Student: The target is a single-stranded DNA-binding protein from Rountreeviridae: MALQFNTIGFINFNKDYNKVLKSGAITVSFTSSTKNKDGEYETQYFNGLIPAKLAQHVKPFLNKELVKISGIASQAQKGYINFTILEVQQYKKETKSDVTDNDLPF

The starting design is an antibody Fv: VH: EVQLQQSGAELVKPGSSVKISCKTSGDTDTDIYINWVKQSHGKSLEWIGNIYPDTGDTRYNQKFKGKATLTVDKSSSTAYIQLNSLTSEDSAVYYCARQEFDENIWGFTGMDYWGQGTTLTVSS VL: DIVMTQSPASLSASVGDTVTITCRASEFIRAYLTWYQQKQGGSPQLLVYAADTRADAVPSRFSGSGSGTQFSLKINRLQPEDFGTYYCQHGIFSSGAFGGGTKLEIK

Modelled complex:
């Protein structure tokens, strides 16, 4: 049984850190925030992969609004945990974005 | 067994141009980028830019736009840096270095293989 | 432009010592920090990437740590071959900024 994950956060593509693979899959960065013991939010960043078949569905959410993100986690080499994103859903009605779709390489 | 072999030392006059080559060998089916790095005598390293050989796409450190032009000849597995309008401040060792995208961790590595360096001397 | 501030600029230590070199980014860079070693007369060599991932064949006495803006390279049980200059680097594509270097001299 695969380890499942679910979070609310931002999902970002930045060509300085992320790549469109030859398969058409896309690596991304996504966030998850938690409160620490002092009541302040701490944002964590994770590396994820969007399968090629989901790339066009996820594109409108990249670098924009807060979303629901879910999928499976697996061990990778060198102690990394790989997050395969299987679903991205709108979390809020309004969207905010500083990045246009013209900046995406797909 | 990956090797990056750079062209030899250059002694040139101010105002001229120079082109330094970097031939890669021993590579396999990995996605790689060729980076160029400057090191002036007794000083730190400066990233100049990189090139993706599959597409020829380049990125430049803003400081080196207009100074450096990166190109690649895929058929010979050779990357080039051309430096224009040379001054004594361009005197340095220039390195090429390979960087890959590691599909096992879905991320870029550092520059894991470096050329031997090419010394450029610009003298009046 | 992101500035990487490395300290100390130079460091003397004895074989067997443990040393720590630090690197501070002028803005948040997550874990995108790389460490290089350059021995005198040689090309830089990759030690650590992604803040804490050792490159292949790098001895376990080298360890990287940190995230955000503050990063460290720790070298346990210094060996004579560890002499040289150490550099940190951020943002492989966007700025490629290197720290000023730390020269490690063995007493």
């Amino acid at each position: 049984m695969a380890l499942q994950f679910n979070t609310i956060g931002f999902i970002n593509f930045n060509k300085d850190y992320n790549k469109v693979l030859k398969s058409g899959a896309i690596t991304v960065s996504f966030t998850s925030s938690t409160k620490n013991k002092d009541g302040e939010y701490e944002t964590q960043y994770f590396n994820g992969l969007i399968p090629a078949k989901l790339a066009q569905h996820v594109k409108p959410f990249l670098n924009k609004e807060l979303v629901k993100i879910s999928g499976i986690a697996s061990q990778a080499q060198k102690g990394y945990i790989n997050f395969t994103i299987l679903e991205v859903q709108q979390y809020k009605k309004e969207t905010k974005s500083d990045v246009t779709d013209n900046d995406l390489p797909f | 067994e990956v090797q990056l072999q750079q062209s030899g030392a250059e002694l040139v006059k101010p105002g001229s141009s120079v082109k330094i080559s970097c031939k890669t060998s021993g590579d396999t089916d990995t996605d790689i980028y060729i980076n160029w790095v400057k090191q002036s005598h007794g000083k730190s390293l400066e990233w100049i830019g990189n090139i993706y050989p599959d597409t020829g796409d380049t990125r430049y450190n803003q400081k080196f736009k207009g100074k450096a032009t990166l190109t690649v000849d895929k058929s010979s597995s050779t990357a080039y840096i051309q430096l224009n309008s040379l001054t004594s401040e361009d005197s340095a060792v220039y390195y090429c270095a390979r960087q890959e995208f590691d599909e096992n961790i879905w991320g870029f590595t550092g520059m894991d293989y470096w050329g031997q360096g090419t010394t450029l001397t610009v003298s009046s | 432009d992101i500035v990487m501030t490395q300290s100390p600029a130079s460091l003397s230590a004895s074989v067997g010592d443990t040393v720590t070199i630090t690197c501070r980014a002028s803005e948040f860079i997550r874990a995108y920090l790389t460490w290089y070693q350059q021995k005198q007369g040689g090309s830089p060599q990759l030690l650590v990437y992604a803040a804490d991932t050792r490159a292949d064949a790098v001895p376990s006495r080298f360890s990287g740590s940190g995230s955000g803006t503050q990063f460290s390279l720790k070298i346990n049980r210094l060996q004579p071959e560890d002499f040289g200059t150490y550099y940190c680097q951020h943002g492989i594509f966007s700025s490629g900024a290197f720290g000023g270097g730390t020269k490690l001299e063995i007493k």

How does it sit?

Tutor: All structures and outcomes here are computed, not measured. Numbering is sequential along each chain, not by antibody convention. In CDR-H3, heavy-chain Phe101, Ile105, Trp106 and Phe108 cover the target's strands and the loop around its Tyr17. Heavy-chain Asp31, Asp54 and Arg59 pair with charges on that loop, while the light chain reaches target residues including Tyr45, Lys78 and Tyr80.

Student: What does heavy-chain Y33F do in CDR-H1?

Tutor: The candidate ranks far worse than the start. Tyr33 only grazes target Lys19, yet without its hydroxyl no reliable complex is predicted. The contacts don't explain this.

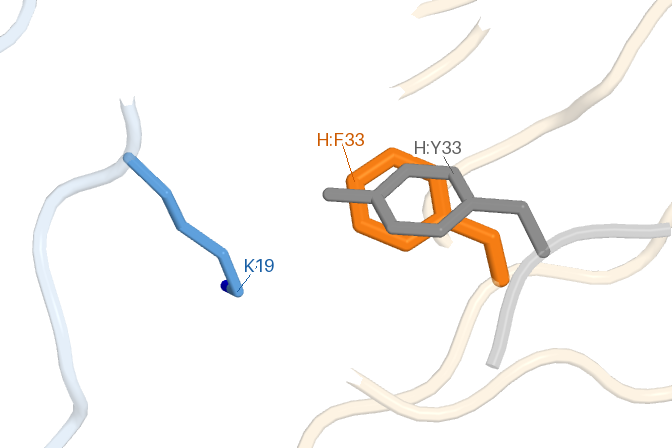
Heavy-chain Y33F beside target Lys19, with the old side chain gray, the new one orange and target residues blue. Dashes in these pictures mark polar contacts in a single prediction; the description keeps to bonds found in a majority of the models.

Student: And heavy-chain F108Y in CDR-H3?

Tutor: Predicted affinity decreases sharply. Phe108 rests against target Tyr17, whereas the variant has no dependable placement. The added hydroxyl may lack a suitable partner.

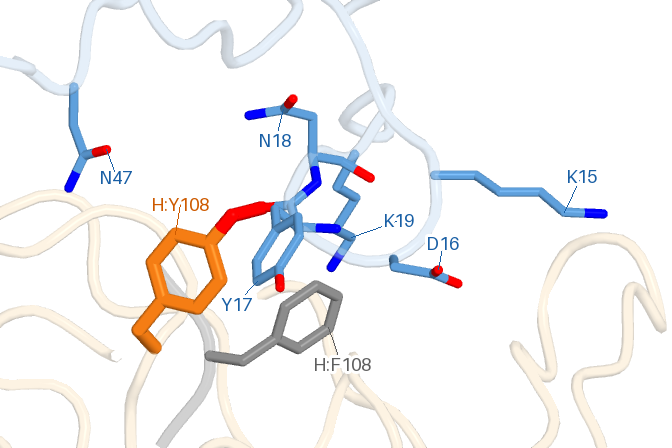
Heavy-chain F108Y with target Tyr17, Lys19 and Asn47.

Student: How about heavy-chain Y52F in CDR-H2?

Tutor: It badly underperforms in silico. Tyr52 merely brushes target Lys19 and Lys22, but the variant's docking is uncertain. Perhaps the hydroxyl suits those charged neighbours.

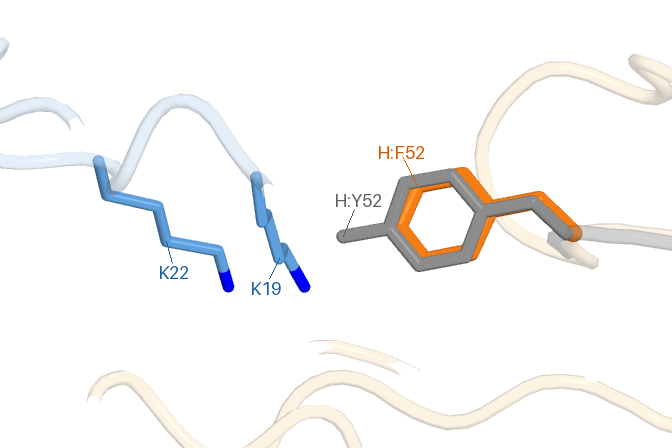
Heavy-chain Y52F, overlaid on the earlier pose, near target Lys19 and Lys22.

Student: What if heavy-chain D31S and D54A join light-chain F28V?

Tutor: That ranks far worse, with no trustworthy pose. Asp31 in CDR-H1 forms salt bridges with target Lys19 and Lys22, Asp54 in CDR-H2 pairs with Lys22, and Phe28 in CDR-L1 lies against target Tyr45. Losing either charge or aromatic surface could be responsible.

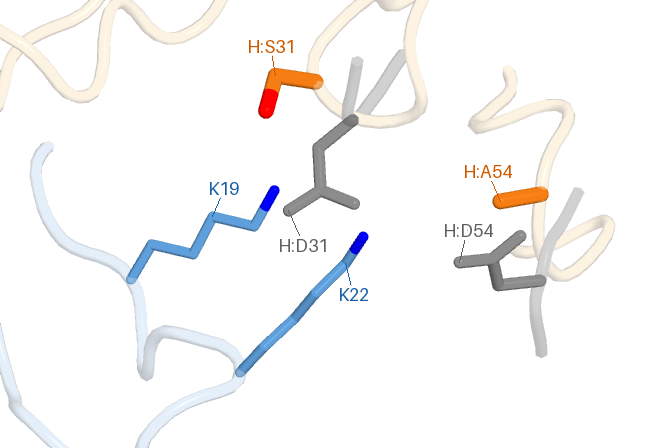
Heavy-chain D31S and D54A with target Lys19 and Lys22.

Student: What comes of light-chain T53K in CDR-L2?

Tutor: Predicted affinity is about unchanged, so the start remains the running best. Lysine still touches target Tyr80 but gives up threonine's hydrogen bond to it and contact with target Lys78. Heavy-chain Asn104 also loses its hydrogen bond to target Gln77, so these interactions seem dispensable.

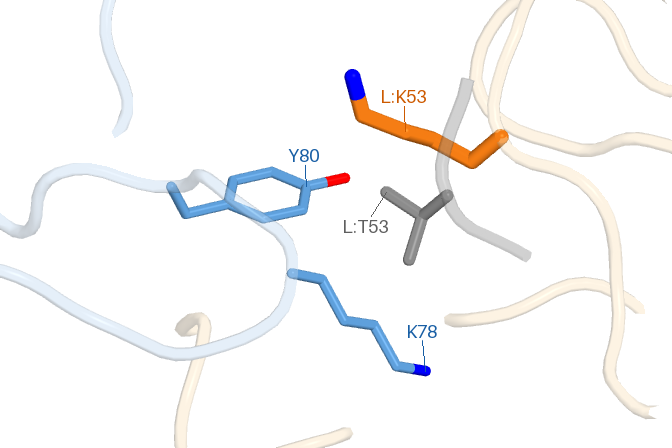
Light-chain T53K with target Lys78 and Tyr80.

Student: And heavy-chain N104D in CDR-H3?

Tutor: It ranks about level and isn't kept. Aspartate drops the hydrogen bond to target Gln77 but still packs there and keeps the backbone bond to target Asn82. Its similar shape may suffice.

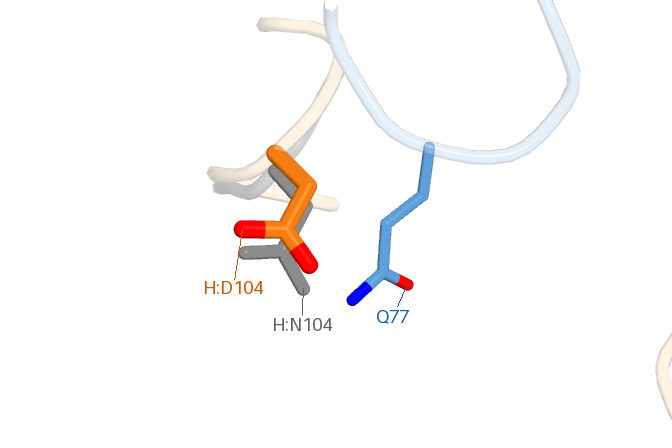
Heavy-chain N104D beside target Gln77.

Student: How does heavy-chain D31F fare with light-chain R30H and Y32F?

Tutor: The combination is expected to hurt greatly, and no clear binding mode emerges. It removes Asp31's salt bridges and alters CDR-L1, where Arg30 hydrogen-bonds to target Ser29 and Tyr32 meets target Tyr17. No single mutation can be blamed.

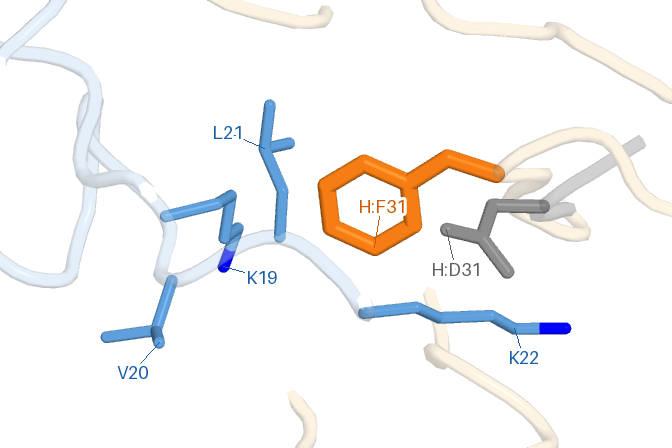
Heavy-chain D31F with target Lys19 through Lys22.

Student: What about heavy-chain I105K in CDR-H3?

Tutor: Predicted affinity decreases steeply. Isoleucine leans on target Tyr80, while the lysine variant cannot be placed reliably. That ring probably favors a nonpolar neighbour here.

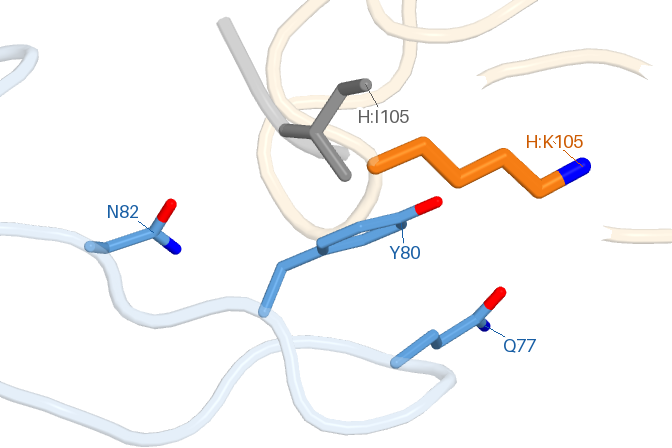
Heavy-chain I105K with target Gln77, Tyr80 and Asn82.

Student: And heavy-chain I105K and F108Y together with light-chain T53D?

Tutor: This ranks far worse, without a convincing pose. Each heavy-chain mutation does that alone, so we learn little about aspartate replacing Thr53 against target Lys78 and Tyr80.

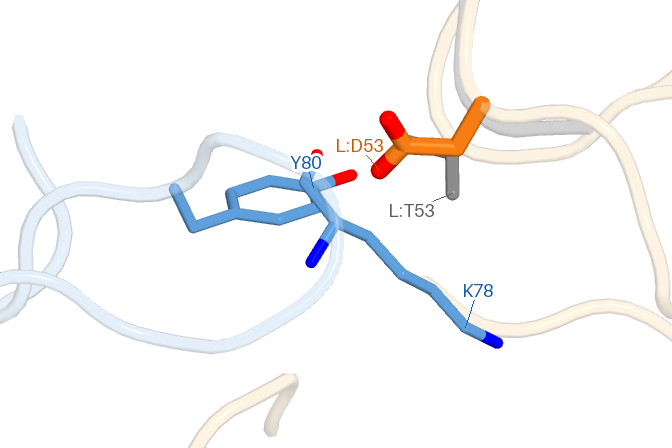
Light-chain T53D, overlaid on the earlier pose, with target Lys78 and Tyr80.

Student: What does heavy-chain D102Y do in CDR-H3?

Tutor: It underperforms severely in silico, leaving the docking unresolved. Asp102 hardly reaches target Lys78, so direct contacts explain little. A small acid may suit this lysine-rich surface better than a bulky ring.

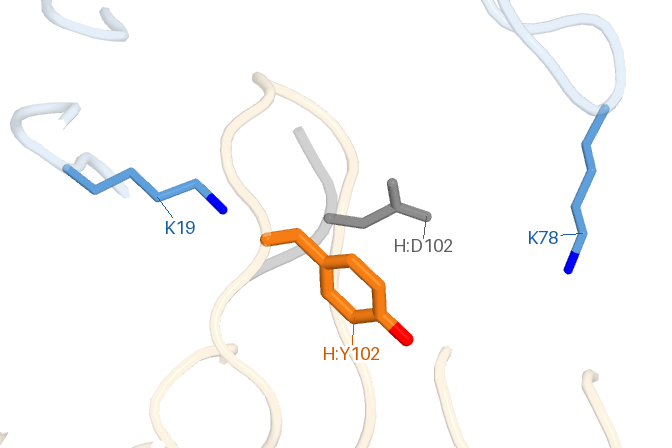
Heavy-chain D102Y with target Lys19 and Lys78.

Student: How about heavy-chain R59I and F108S with light-chain R30M?

Tutor: The candidate ranks far worse and has no settled placement. Arg59 in CDR-H2 normally pairs with target Asp16 and hydrogen-bonds to the backbone of target Lys15, which isoleucine's side chain cannot do. The Phe108 ring and Arg30 charge also go, so the causes are entangled.

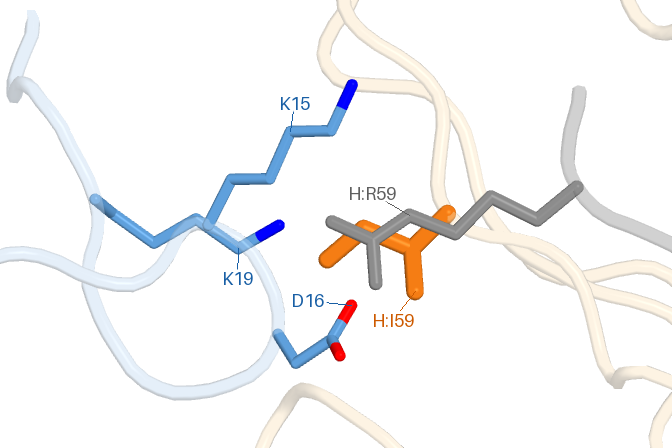
Heavy-chain R59I with target Lys15, Asp16 and Lys19.

Student: And light-chain Y49Q, in the framework?

Tutor: Predicted affinity decreases. Tyrosine hydrogen-bonds to target Lys78, whereas glutamine finds no lasting contact, perhaps for lack of reach. Light-chain Thr53 also loses its hold on target Tyr80.

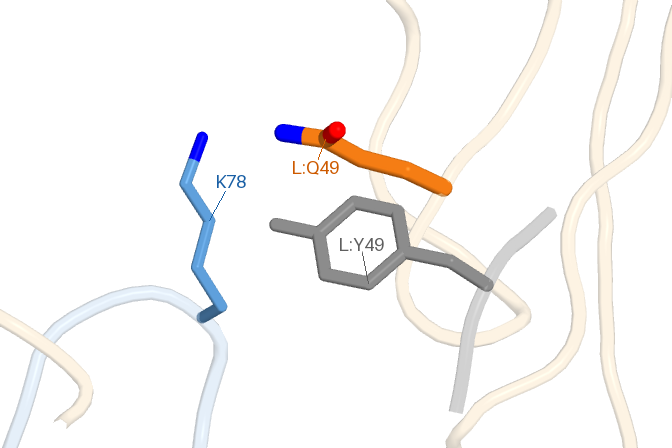
Light-chain Y49Q beside target Lys78.

Student: What happens with light-chain R30I?

Tutor: It is expected to hurt substantially, and the pose becomes uncertain. Arginine bonds to target Ser29 while lying against target Tyr45. A short, branched hydrocarbon presumably cannot fill both roles.

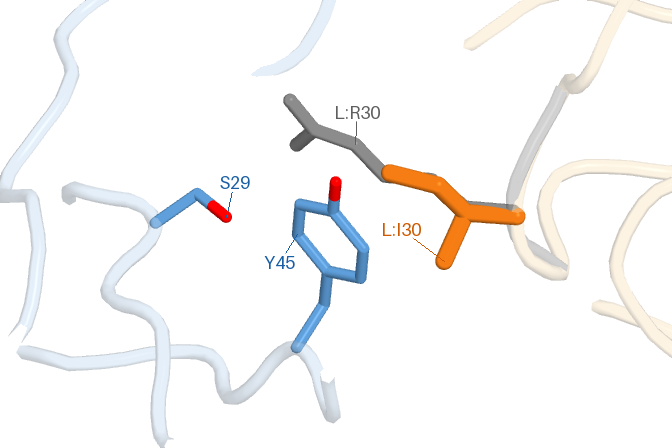
Light-chain R30I, overlaid on the earlier pose, with target Ser29 and Tyr45.

Student: And light-chain F93P in CDR-L3?

Tutor: It ranks better and becomes the running best. Proline touches target Asp16 as phenylalanine does, while light-chain Ile92 gains contact with Asp16 and light-chain Arg30 with target Tyr17. Proline may shape the loop favorably, outweighing a lost hydrogen bond to target Gln77 and the approach of heavy-chain Arg59 to the like-charged target Lys15.

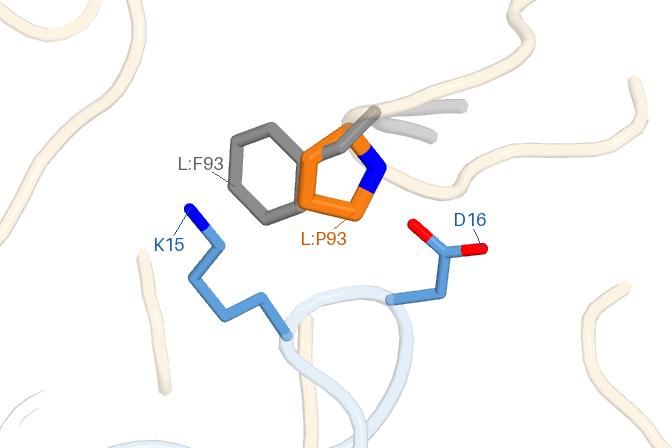
Light-chain F93P with target Lys15 and Asp16.

Student: What does heavy-chain W106L do in CDR-H3?

Tutor: Predicted affinity increases greatly, and the mutation is carried forward with F93P. Tryptophan spreads across target Thr27, Gly48, Leu49, Asn82 and Phe83. Leucine settles on target Asn47, Gly48 and Leu49, keeping the backbone hydrogen bond to Asn47. The smaller side chain may fit this strand more comfortably, although some light-chain packing on target Asp16 and Tyr17 is lost.

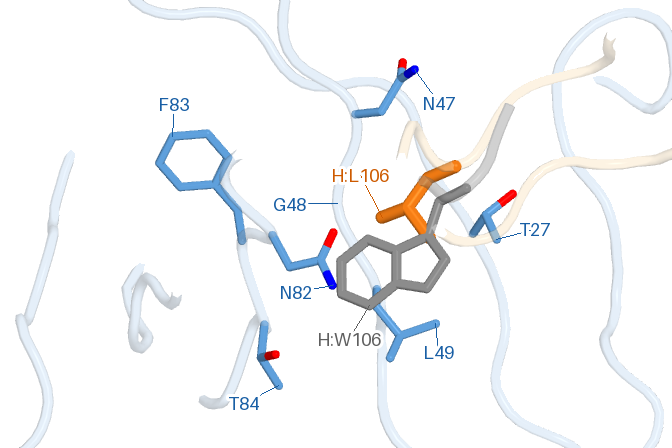
Heavy-chain W106L with target Thr27, Asn47, Gly48, Leu49 and Asn82.

Student: How do heavy-chain N104S, G107M and F108W fare together?

Tutor: They outperform the running best in silico, and all are kept. Within CDR-H3, Ser104 still meets target Gln77, and Met107 only skims target Asn47 and Tyr80. Trp108 retains target Tyr17, adds packing on Lys19 and hydrogen-bonds to the backbone at Lys15 and Asn18. Elsewhere, heavy-chain Asp102 gains a salt bridge to target Lys78, while losses include light-chain Arg30's bond to target Ser29. Tryptophan may position a donor better than tyrosine does, but no candidate isolates its contribution.

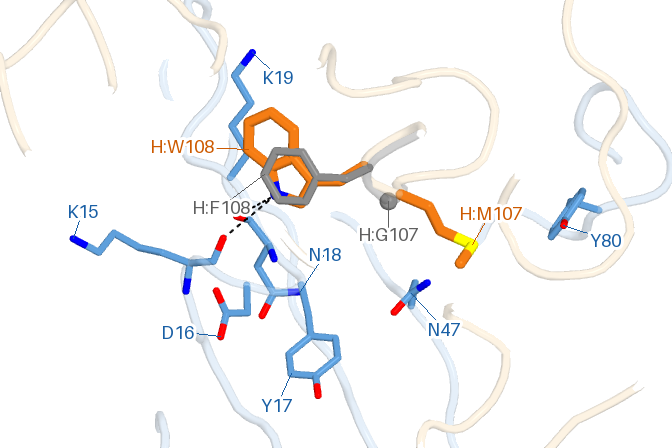
Heavy-chain F108W and G107M with target Lys15 through Lys19, Asn47 and Tyr80.

Student: And heavy-chain D57E in CDR-H2?

Tutor: It ranks about the same, so the running best stands. The longer glutamate turns a glancing contact with target Lys15 into a salt bridge. The cost of shedding water and fixing a flexible side chain may cancel the gain.

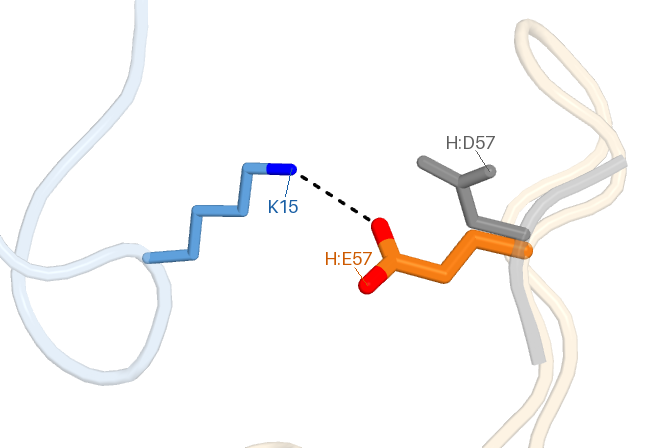
Heavy-chain D57E beside target Lys15.

Student: Which design is best overall?

Tutor: The one carrying light-chain F93P and heavy-chain N104S, W106L, G107M and F108W. It ranks far better than the start and has a confidently predicted interface: VH: EVQLQQSGAELVKPGSSVKISCKTSGDTDTDIYINWVKQSHGKSLEWIGNIYPDTGDTRYNQKFKGKATLTVDKSSSTAYIQLNSLTSEDSAVYYCARQEFDESILMWTGMDYWGQGTTLTVSS VL: DIVMTQSPASLSASVGDTVTITCRASEFIRAYLTWYQQKQGGSPQLLVYAADTRADAVPSRFSGSGSGTQFSLKINRLQPEDFGTYYCQHGIPSSGAFGGGTKLEIK

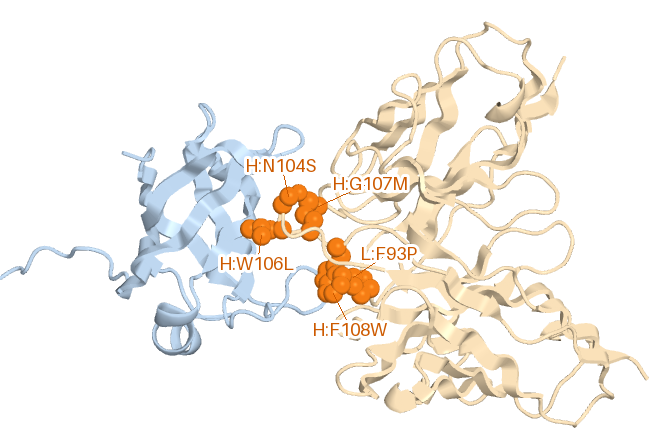
The final complex, with the target pale blue, the binder pale orange and side chains that differ from the start as orange spheres.

Student: So what does this target want from a binder?

Tutor: The predictions favor a largely nonpolar CDR-H3 centre: leucine rather than tryptophan at heavy-chain 106 against target Asn47 to Leu49, isoleucine at 105 against target Tyr80, and phenylalanine or tryptophan at 108 against target Tyr17. Around it, they favor complementary charges, with heavy-chain Asp31 and Asp102 facing target lysines and heavy-chain Arg59 facing target Asp16, though Asp31 and Arg59 are only changed in combinations. On the light chain, they favor Arg30, Tyr49 and Pro93.

They argue against removing the hydroxyls of heavy-chain Tyr33 or Tyr52, placing lysine at heavy-chain 105, or placing tyrosine at heavy-chain 102 or 108. Neither a larger side chain nor an extra salt bridge is enough in itself to raise predicted affinity.